# Editing a nanobody against TnpV

The target is the TnpV protein from Negativicutes, or possibly one domain of it, and the binder is a nanobody (VHH) of 116 residues.

Target sequence: MNSKTNIDVETKYFGGMASIRRQYLKEVKPELWKELVESGEAAAYLERFEEEYSEKFSRMENRMLEKEGILGHPAPGMDWYTWMTRCTQIHEQVREILSAEIQS

Starting design: QVQLQESGGGLVQAGGSLRLSCAASGNTSSINGMGWYRQAPGKEREFVAGIAGGIPNYADSVKGRFTISRDNAKNTVYLQMNSLKPEDTAVYYCAAFRTIGAKLYWGQGTQVTVSS

Modelled complex:
């Protein structure tokens, strides 16, 4: 029996990473998704997932920027354009890594 | 979630000076760099000056004439423009950059017009 909370978890926005995870579960692990919905745990699961992966994203991005010496400022001798471009590249690298993890 | 408010634009004679200001509000603790870009009619927006970690950067065309500074307590960046030339005529845009997330924020722009 579907409840209003089950309908809400199919369409409610829980965050970008939770959206990727929900779609993955619905397409690749539908029995697990069905169990989460029927148990009433889907909303809590997606909320926790978004929080955990948002924190993981920030930690990974921070470490990669710091390793290159560009966290918060350009490296010595680095021009403004190069700094912004490299920060963008690192952000996209983290996005790629975590998106693959979320869909597995 | 960062708003930028420019001020100080206007009309000035060649050889004159103007001082632009840009105040940041909202989630300002996440801003790492602030700067200025400009766009003249029919041209692409170009970098003018930026400051991050207390270190300024300038486009070659403005070095020695423009000075960028930042008041961290007020989350405000300034552009002192001296020895202005007609080719400096443009809309000047404030920009703010956050390294985590690689996020760039823009102001609405302020017109600077340098008459000969």
């Amino acid at each position: 029996m579907n409840s209003k909370t089950n309908i809400d978890v199919e369409t409610k926005y829980f965050g970008g990473m939770a959206s990727i995870r929900r779609q993955y579960l619905k397409e690749v692990k539908p029995e697990l998704w069905k169990e989460l919905v029927e148990s009433g745990e889907a909303a809590a699961y997606l909320e926790r997932f978004e929080e955990e992966y948002s924190e993981k994203f920030s930690r990974m991005e921070n470490r990669m920027l710091e390793k290159e010496g560009i966290l918060g400022h350009p490296a010595p001798g680095m021009d403004w354009y190069t700094w912004m471009t490299r920060c963008t590249q690192i952000h996209e690298q983290v996005r790629e890594i975590l998106s693959a993890e979320i869909q597995s | 979630q960062v708003q930028l408010q420019e001020s100080g634009g206007g009309l000035v004679q060649a050889g004159g000076s103007l001082r632009l200001s840009c105040a940041a509000s909202g989630n300002t603790s996440s801003i790492n760099g602030m700067g200025w870009y400009r766009q003249a009619p029919g041209k692409e927006r170009e970098f003018v000056a930026g400051i991050a970690g207390g270190i300024p950067n300038y486009a070659d065309s403005v070095k020695g004439r423009f000075t960028i500074s930042r008041d961290n307590a007020k989350n405000t960046v300034y552009l002192q423009m001296n020895s202005l030339k007609p080719e400096d005529t443009a809309v000047y845009y404030c920009a703010a950059f956050r390294t985590i997330g690689a996020k760039l924020y823009w102001g609405q722009g302020t017109q600077v017009t340098v008459s000969s």

The starting design sits on a surface of target helices and the loop between them. Its framework and CDR2 gather around target Trp80: binder Tyr37 forms a hydrogen bond with it, while Phe47, Ala52 and Asn57 rest against it. Ala52 also meets target His73 and Trp83, and Asn32 in CDR1 touches target Gly72.

In CDR3, Phe97 lies against target Trp83, Met84 and Cys87. Binder Thr99 hydrogen-bonds to the backbone of target Gly72 and touches Trp83 and Cys87. Binder Ile100 reaches target Glu61 and Leu71, and the backbone of binder Gly101 hydrogen-bonds to that glutamate. Binder Ala102 contacts target Cys87 and Thr88, and binder Leu104 contacts target Met84.

All structures and binding effects described here are computed, and none is measured. Residues are numbered sequentially along each chain rather than by an antibody convention. Each trial starts from, and is compared with, the best design so far, called the current lead.

## Trial 1: N32D

N32D, in CDR1, is predicted to boost binding. Asp32 rests against target Gly72 just as the asparagine does, so the contacts do not explain the gain. The edit preserves shape while adding a negative charge, which suggests an electrostatic effect. This variant becomes the current lead.

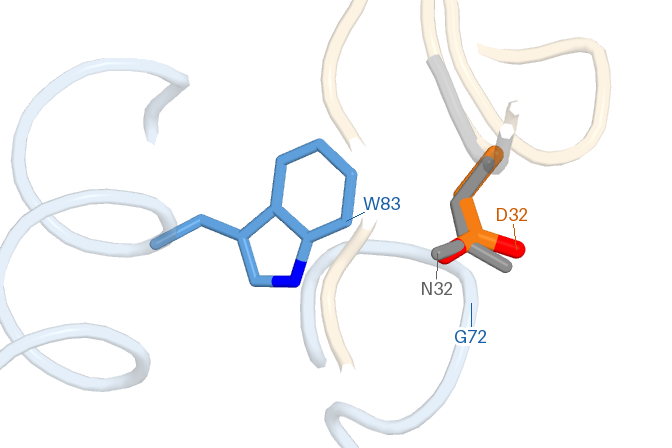
N32D beside target Gly72 and Trp83, with the old side chain in gray, the new one in orange and target residues in blue. In every panel, a dashed line is a polar contact in that particular model; only those that persist from model to model count as bonds in the text.

## Trial 2: D32T

With D32T, the nanobody is predicted to bind far worse. Aspartate here touches target Gly72, whereas the threonine variant cannot be placed reliably on the target. Threonine removes the charge and branches close to the backbone, and either change might suit this spot poorly. Asp32 stays.

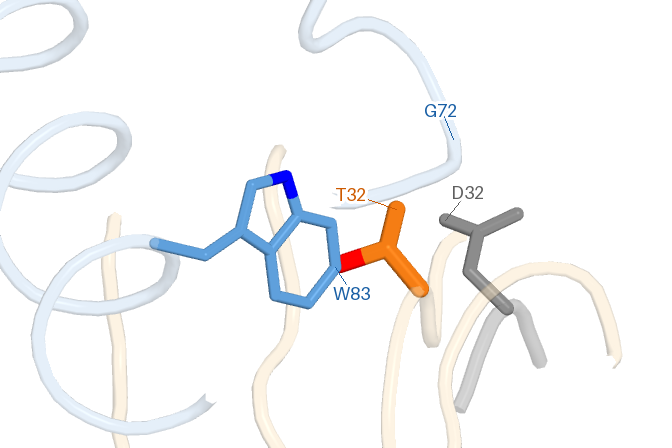
D32T, shown with target Gly72 and Trp83.

## Trial 3: T99L

The CDR3 edit T99L is predicted to be strongly deleterious. In the current lead, Thr99 hydrogen-bonds to the backbone of target Gly72 and fits against Trp83 and Cys87. No dependable binding mode emerges with leucine. It is larger and has no hydroxyl, so it plausibly crowds the site while giving up a polar anchor.

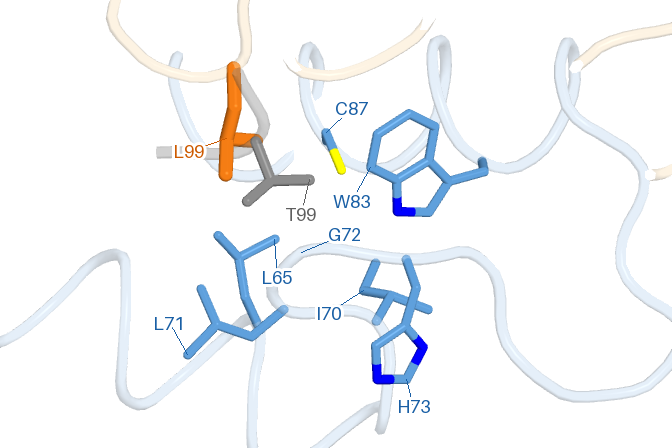
T99L among target residues including Leu71, Gly72, Trp83 and Cys87.

## Trial 4: N57D, T99S and I100M

When N57D in CDR2 joins T99S and I100M in CDR3, the modelled interface improves. Binder Asp57 keeps the contact with target Trp80, adds a hydrogen bond to its backbone and touches target Asp79. Binder Ser99 gives up threonine's packing but retains the hydrogen bond to target Gly72.

Where Ile100 in the current lead meets only target Leu71, the longer, flexible Met100 also reaches target Ser58, Glu61, Asn62 and Leu65 along a helix. Elsewhere, binder Asp32 gains target Trp83, and binder Ala52 trades target Trp80 for Pro74. The wider packing and new hydrogen bond could both help, but no single edit can take the credit. All three carry forward.

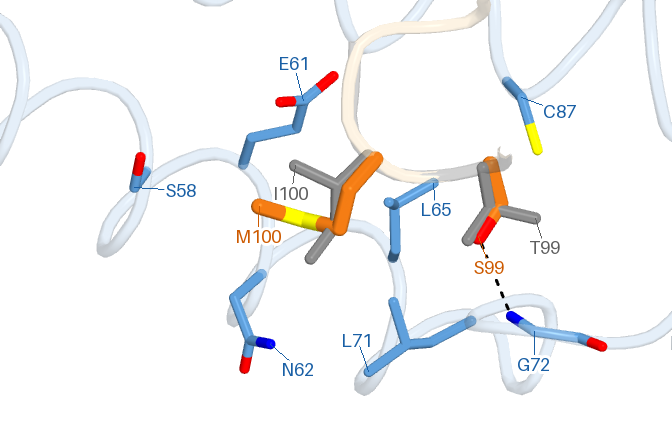
T99S and I100M with target Ser58, Glu61, Asn62, Leu65, Leu71, Gly72 and Cys87.

## Trial 5: G35L, A52L and D57S

Combining G35L in CDR1 with A52L and D57S in CDR2 is predicted to diminish binding sharply. Binder Gly35 only grazes target Trp80, while Leu35 presses against Trp80, Tyr81 and Met84. Binder Leu52 meets target Trp80 and Trp83 but loses Pro74, and binder Ser57 loses target Asp79 and the bond to the Trp80 backbone.

The nanobody shifts. Its Phe47 gains target Tyr81 and its Ile55 engages target Trp80, but Asp32 loses its contacts and Tyr37 its hydrogen bond. The added bulk may push the binder out of a better fit, though the edits are not separated. None is kept.

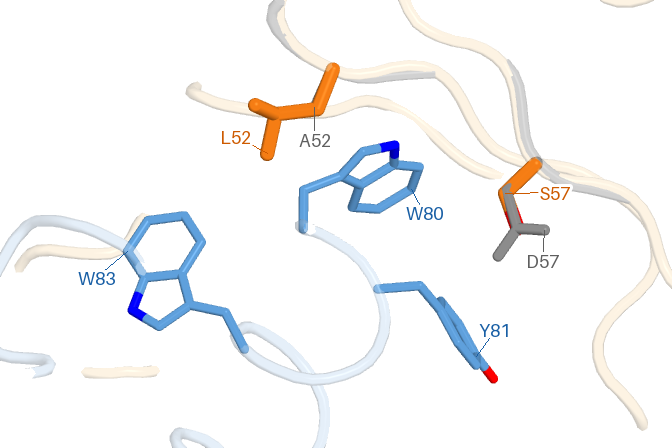
A52L and D57S near target Trp80, Tyr81 and Trp83, with the old binder laid onto the new pose.

## Trial 6: K103R

The K103R variant is expected to be a much weaker binder. Lys103, in CDR3, has no persistent contact with the target, yet arginine leaves the complex without a reliable arrangement. Both residues are positively charged, and the contacts offer no explanation.

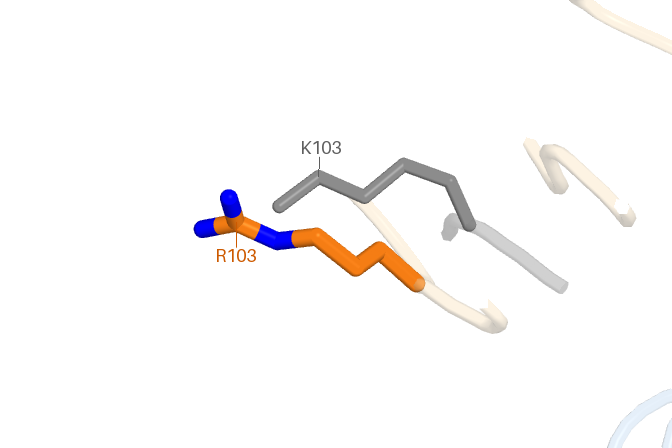
K103R, with no target residue near enough to draw.

## Trial 7: A52D

A52D is predicted to diminish binding greatly. The methyl group of binder Ala52 lies against target Pro74 and Trp83, and the aspartate variant has no well-defined placement. A likely reason is the cost of stripping water from a carboxylate to set it between largely nonpolar rings.

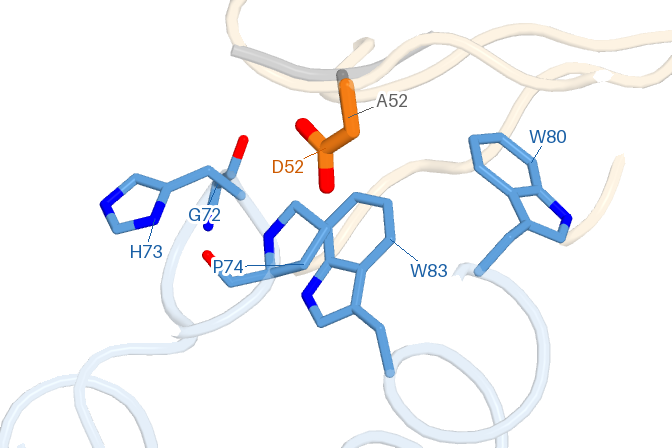
A52D laid onto the earlier design's pose, near target His73, Pro74, Trp80 and Trp83.

## Trial 8: S99M

The modelled interface deteriorates severely with S99M. Binder Met99 touches target Leu65, Leu71, Gly72, Trp83 and Cys87, but serine's hydrogen bond to the Gly72 backbone is gone. Binder Tyr37 now merely touches target Trp80, binder Asp32 loses target Gly72, and binder Met100 loses target Glu61. Together with T99L, this suggests that a small hydroxyl-bearing residue is worth more here than extra hydrophobic contact.

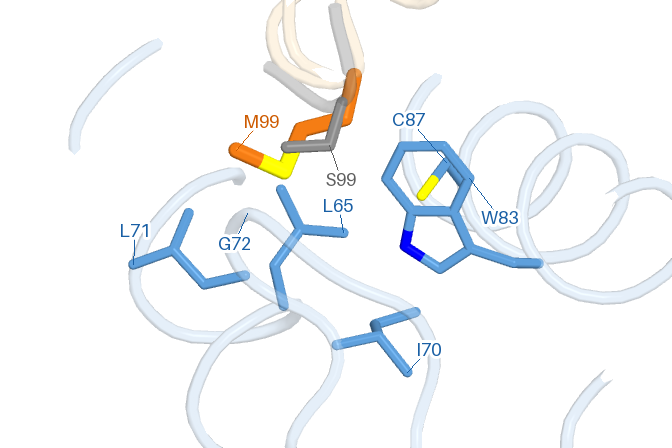
S99M surrounded by target Leu65, Ile70, Leu71, Gly72, Trp83 and Cys87.

## Trial 9: F97M

F97M, in CDR3, is predicted to be highly deleterious. In the current lead, Phe97 nestles against target Trp80, Trp83, Met84 and Cys87. The methionine variant yields no trustworthy complex. Although hydrophobic, a flexible chain probably cannot replace a broad, rigid ring against these aromatic and sulfur-containing side chains.

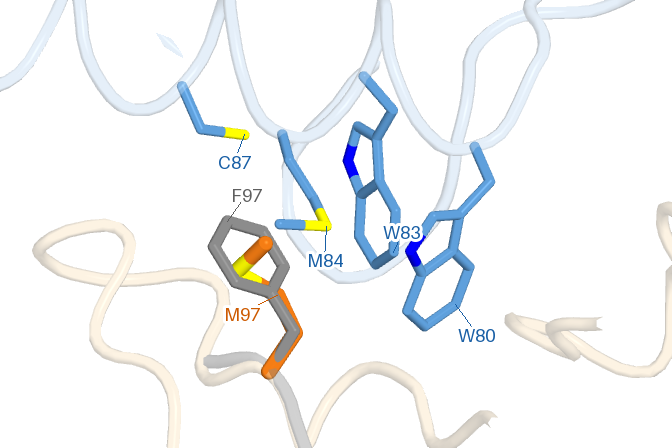
F97M overlaid on the earlier design's pose, with target Trp80, Trp83, Met84 and Cys87.

## Trial 10: D32N, M100G and L104M

A design carrying D32N, M100G and L104M is predicted to bind much worse. Before the edits, binder Asp32 touches target Gly72 and Trp83, binder Met100 spans the patch around target Leu65, and binder Leu104 meets target Met84. Afterwards the nanobody's position is uncertain. Glycine removes the packing side chain and may loosen CDR3, but its share of the loss is unknown.

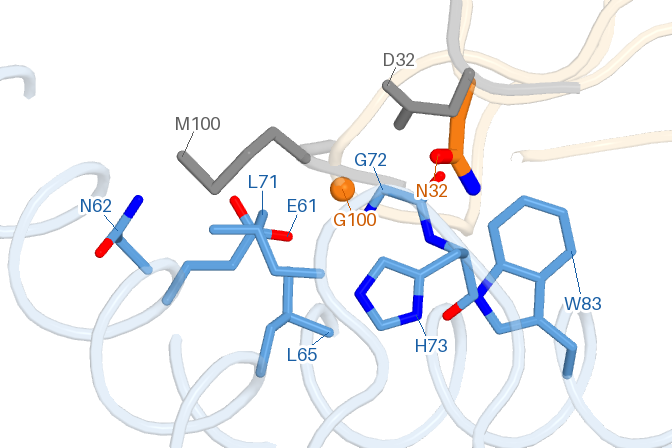
M100G and D32N laid onto the earlier design's pose, near target Glu61, Leu65, Leu71, Gly72 and Trp83.

## Trial 11: D32K

D32K is expected to make a far weaker binder. The short, acidic Asp32 sits against target Gly72 and Trp83, while the lysine variant finds no convincing fit. Reversed charge and greater length are both possible causes, consistent with the predicted preference for aspartate over asparagine and threonine.

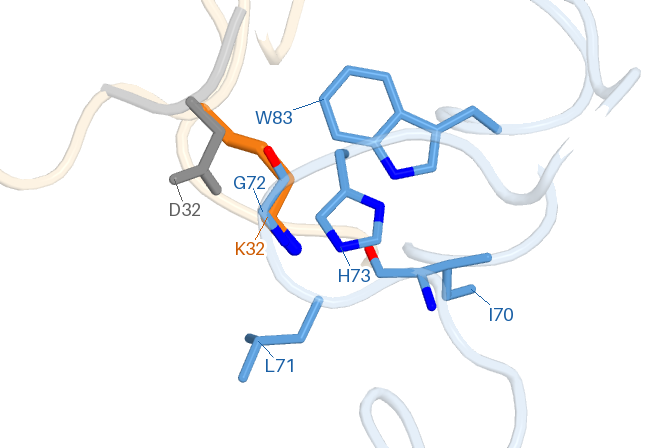
D32K on the earlier design's pose, beside target Leu71, Gly72, His73 and Trp83.

## Trial 12: G33V

In CDR1, G33V is predicted to diminish binding. Gly33 only brushes target Trp80 and Trp83, and valine makes fuller contact with both. However, binder Tyr37 loses its hydrogen bond to Trp80, and binder Ala52 loses target Pro74 and Trp83. Filling this space seems to cost the surrounding residues their fit, so Gly33 stays.

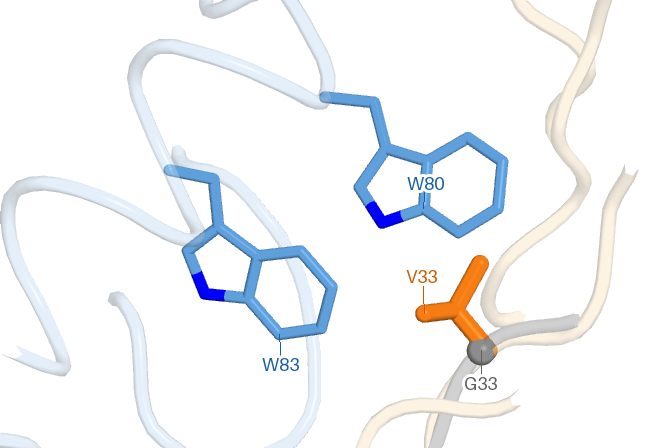
G33V next to target Trp80 and Trp83.

## Trial 13: I51L, M100N and A102K

Together, I51L, M100N and A102K are predicted to be severely deleterious. In the current lead, Ile51 of CDR2 scarcely reaches target Trp80, binder Met100 covers the patch around target Leu65, and binder Ala102 tucks against target Cys87, Thr88 and His91. The variant's placement is too uncertain to assign contacts. A shorter, polar residue at 100 could lose packing, and lysine at 102 could crowd the helix, but neither is tested alone.

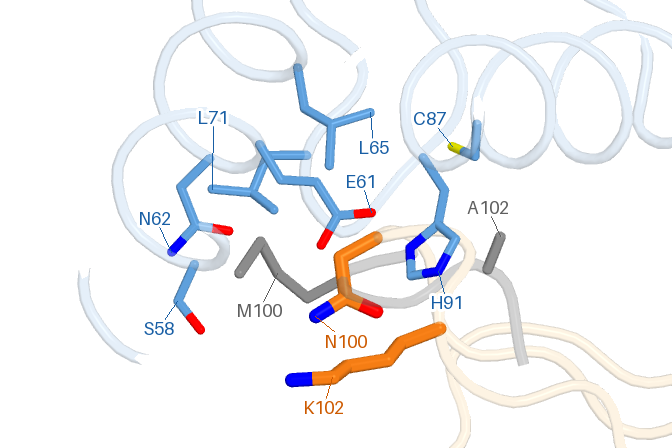
M100N and A102K with target residues including Glu61, Leu65, Leu71, Cys87 and His91.

## Trial 14: F97I

With F97I, the modelled interface deteriorates markedly. Binder Ile97 retains target Trp80 and Met84 but no longer reaches Trp83 or Cys87, and binder Ala52 loses target Pro74. As with methionine, hydrophobicity alone appears insufficient: the size and flat shape of phenylalanine probably let it span the whole patch.

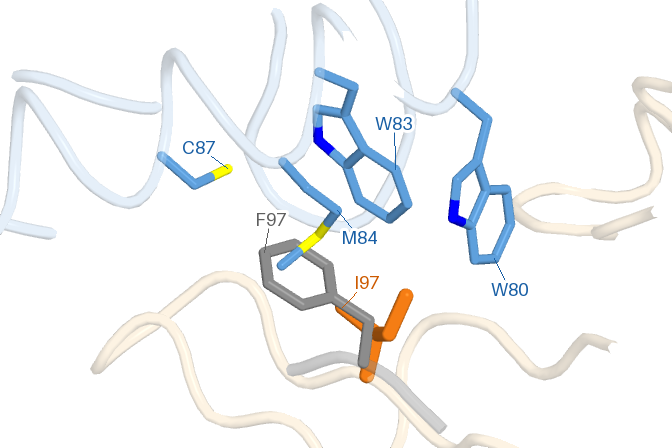
F97I facing target Trp80, Trp83, Met84 and Cys87.

## Trial 15: G53T, M100R and L104M

The variant with G53T, M100R and L104M is predicted to bind worse. In CDR2, Thr53 firms up glycine's marginal contact with target His73. Binder Met104 keeps target Met84, and binder Ser99 gains target Trp83. Binder Arg100, however, holds only target Asn62 and Leu71, losing Ser58, Glu61 and Leu65. That reduced coverage may outweigh the gains, although the other edits could contribute.

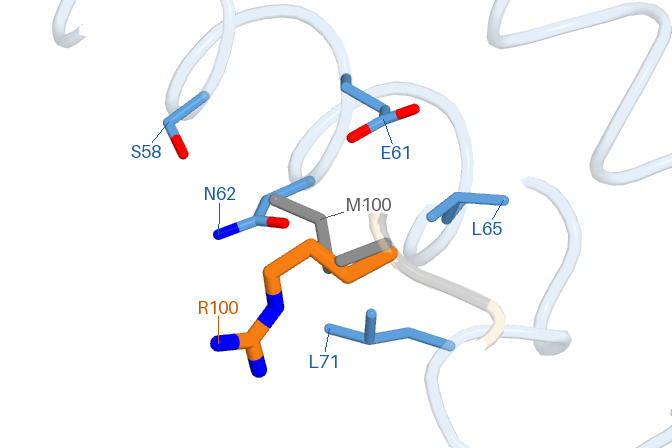
M100R alongside target Ser58, Glu61, Asn62, Leu65 and Leu71.

## Trial 16: G33N

G33N is predicted to diminish binding steeply. Binder Gly33 lies at the edge of target Trp80 and Trp83, and with asparagine no reliable complex is obtained. Both a polar and a nonpolar replacement fare worse, which suggests that this position needs glycine's small size or backbone freedom.

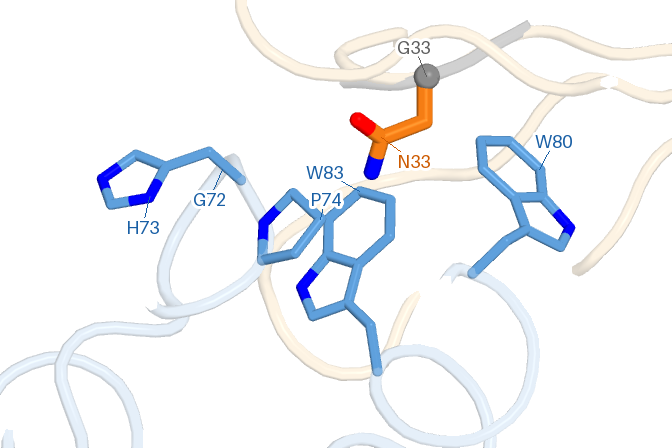
G33N superimposed on the earlier design's pose, with target Gly72, His73, Pro74, Trp80 and Trp83.

## Trial 17: R98S

R98S, in CDR3, is predicted to be beneficial. Neither arginine nor serine makes a lasting contact with the target, so direct contacts do not account for the result. The position lies between binder Phe97 and Ser99, and an indirect effect on loop shape or charge is possible. The edit joins the current lead.

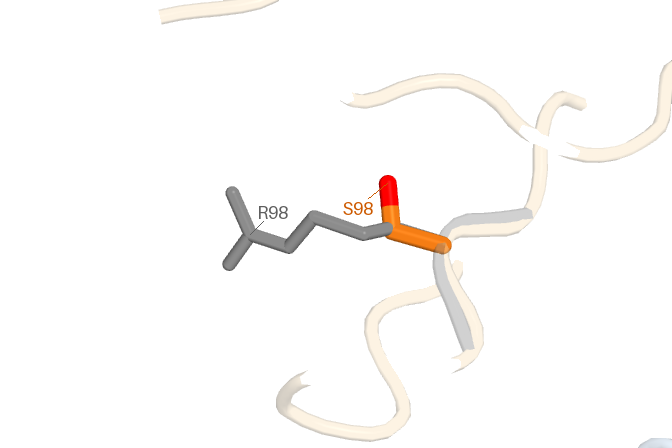
R98S, with no target residue within drawing distance.

## Trial 18: G53L, S99A and G101P

G53L, S99A and G101P together are expected to give a much weaker binder. The nanobody adopts a different pose. Its residue 53 moves from the edge of target His73 to the edge of Thr88. Binder Ala99 lacks serine's bond to target Gly72, instead touching target Thr85 and Thr88 and bonding through its backbone to Gln89.

Binder Pro101 has no stable contact, whereas glycine's backbone bonds to target Glu61. Alanine lacks a hydroxyl and proline a backbone NH, so lost anchors may explain the move, though no edit is isolated. All three are dropped.

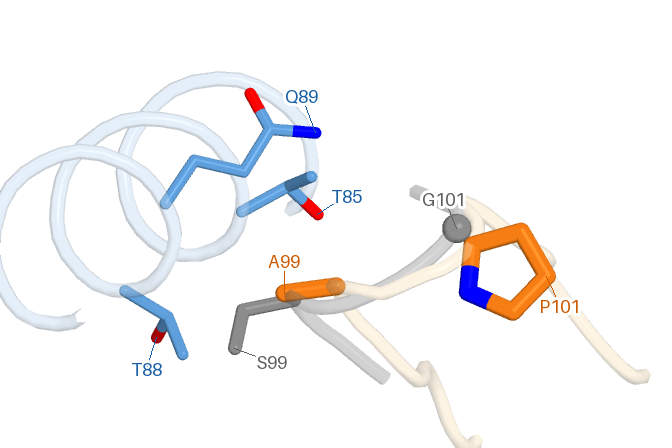
S99A and G101P near target Thr85, Thr88 and Gln89, with the old binder laid onto the new pose.

## Trial 19: D32N

With D32N alone, the nanobody is predicted to bind worse. Binder Asn32 touches target Gly72 and Trp83 just as aspartate does, so the contacts again leave the difference unexplained. The result mirrors trial 1 and supports a preference for negative charge here. Asp32 is retained.

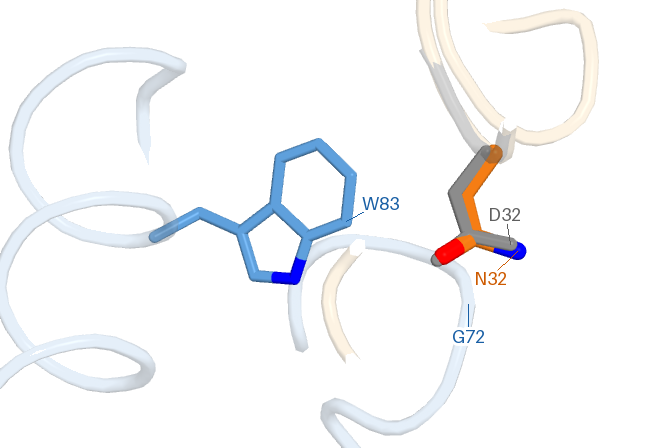
D32N beside target Gly72 and Trp83.

## The final design

The best design overall comes from trial 17 and carries N32D, N57D, R98S, T99S and I100M. It is predicted to bind far better than the starting design, and its interface is modelled with confidence.

Final sequence: QVQLQESGGGLVQAGGSLRLSCAASGNTSSIDGMGWYRQAPGKEREFVAGIAGGIPDYADSVKGRFTISRDNAKNTVYLQMNSLKPEDTAVYYCAAFSSMGAKLYWGQGTQVTVSS

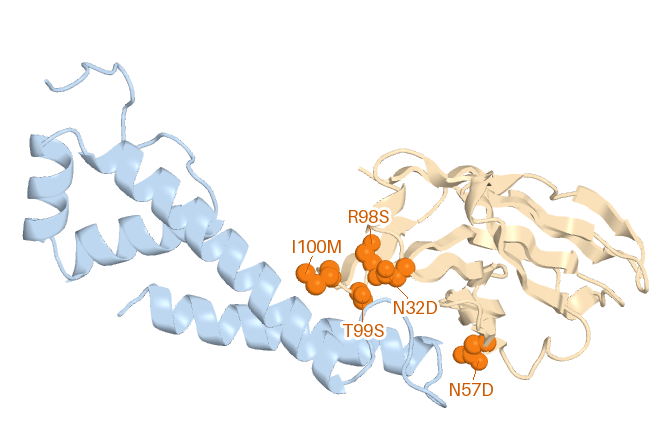
The whole final complex, with the target in pale blue, the binder in pale orange and side chains that differ from the start as orange spheres.

## What this target wants from a binder

The predictions favor close packing around target Trp80, Trp83, Met84 and Cys87. Binder position 97 does best with phenylalanine's aromatic ring, while binder Tyr37 and Phe47 engage Trp80 and binder Leu104 covers Met84. Small residues appear to preserve this fit: glycine at binder position 33, alanine at 52 and, less certainly, alanine at 102.

Along the target loop and adjoining helix, the predictions favor a small hydroxyl side chain at binder position 99 for the Gly72 backbone, and aspartate at 32. Combined edits also point to a long, flexible, nonpolar residue at binder position 100, a backbone at 101 able to bond to target Glu61, and aspartate at 57 for the target Trp80 backbone, despite the like charge of nearby Asp79. Serine is favored over arginine at binder position 98, for reasons the contacts do not reveal.

The predictions argue against bulk at binder positions 33 and 99, a carboxylate at 52, nonaromatic replacements at 97, threonine or lysine at 32, and arginine at 103. Extra packing is not expected to help when it displaces the hydrogen bonds to target Gly72 and Trp80.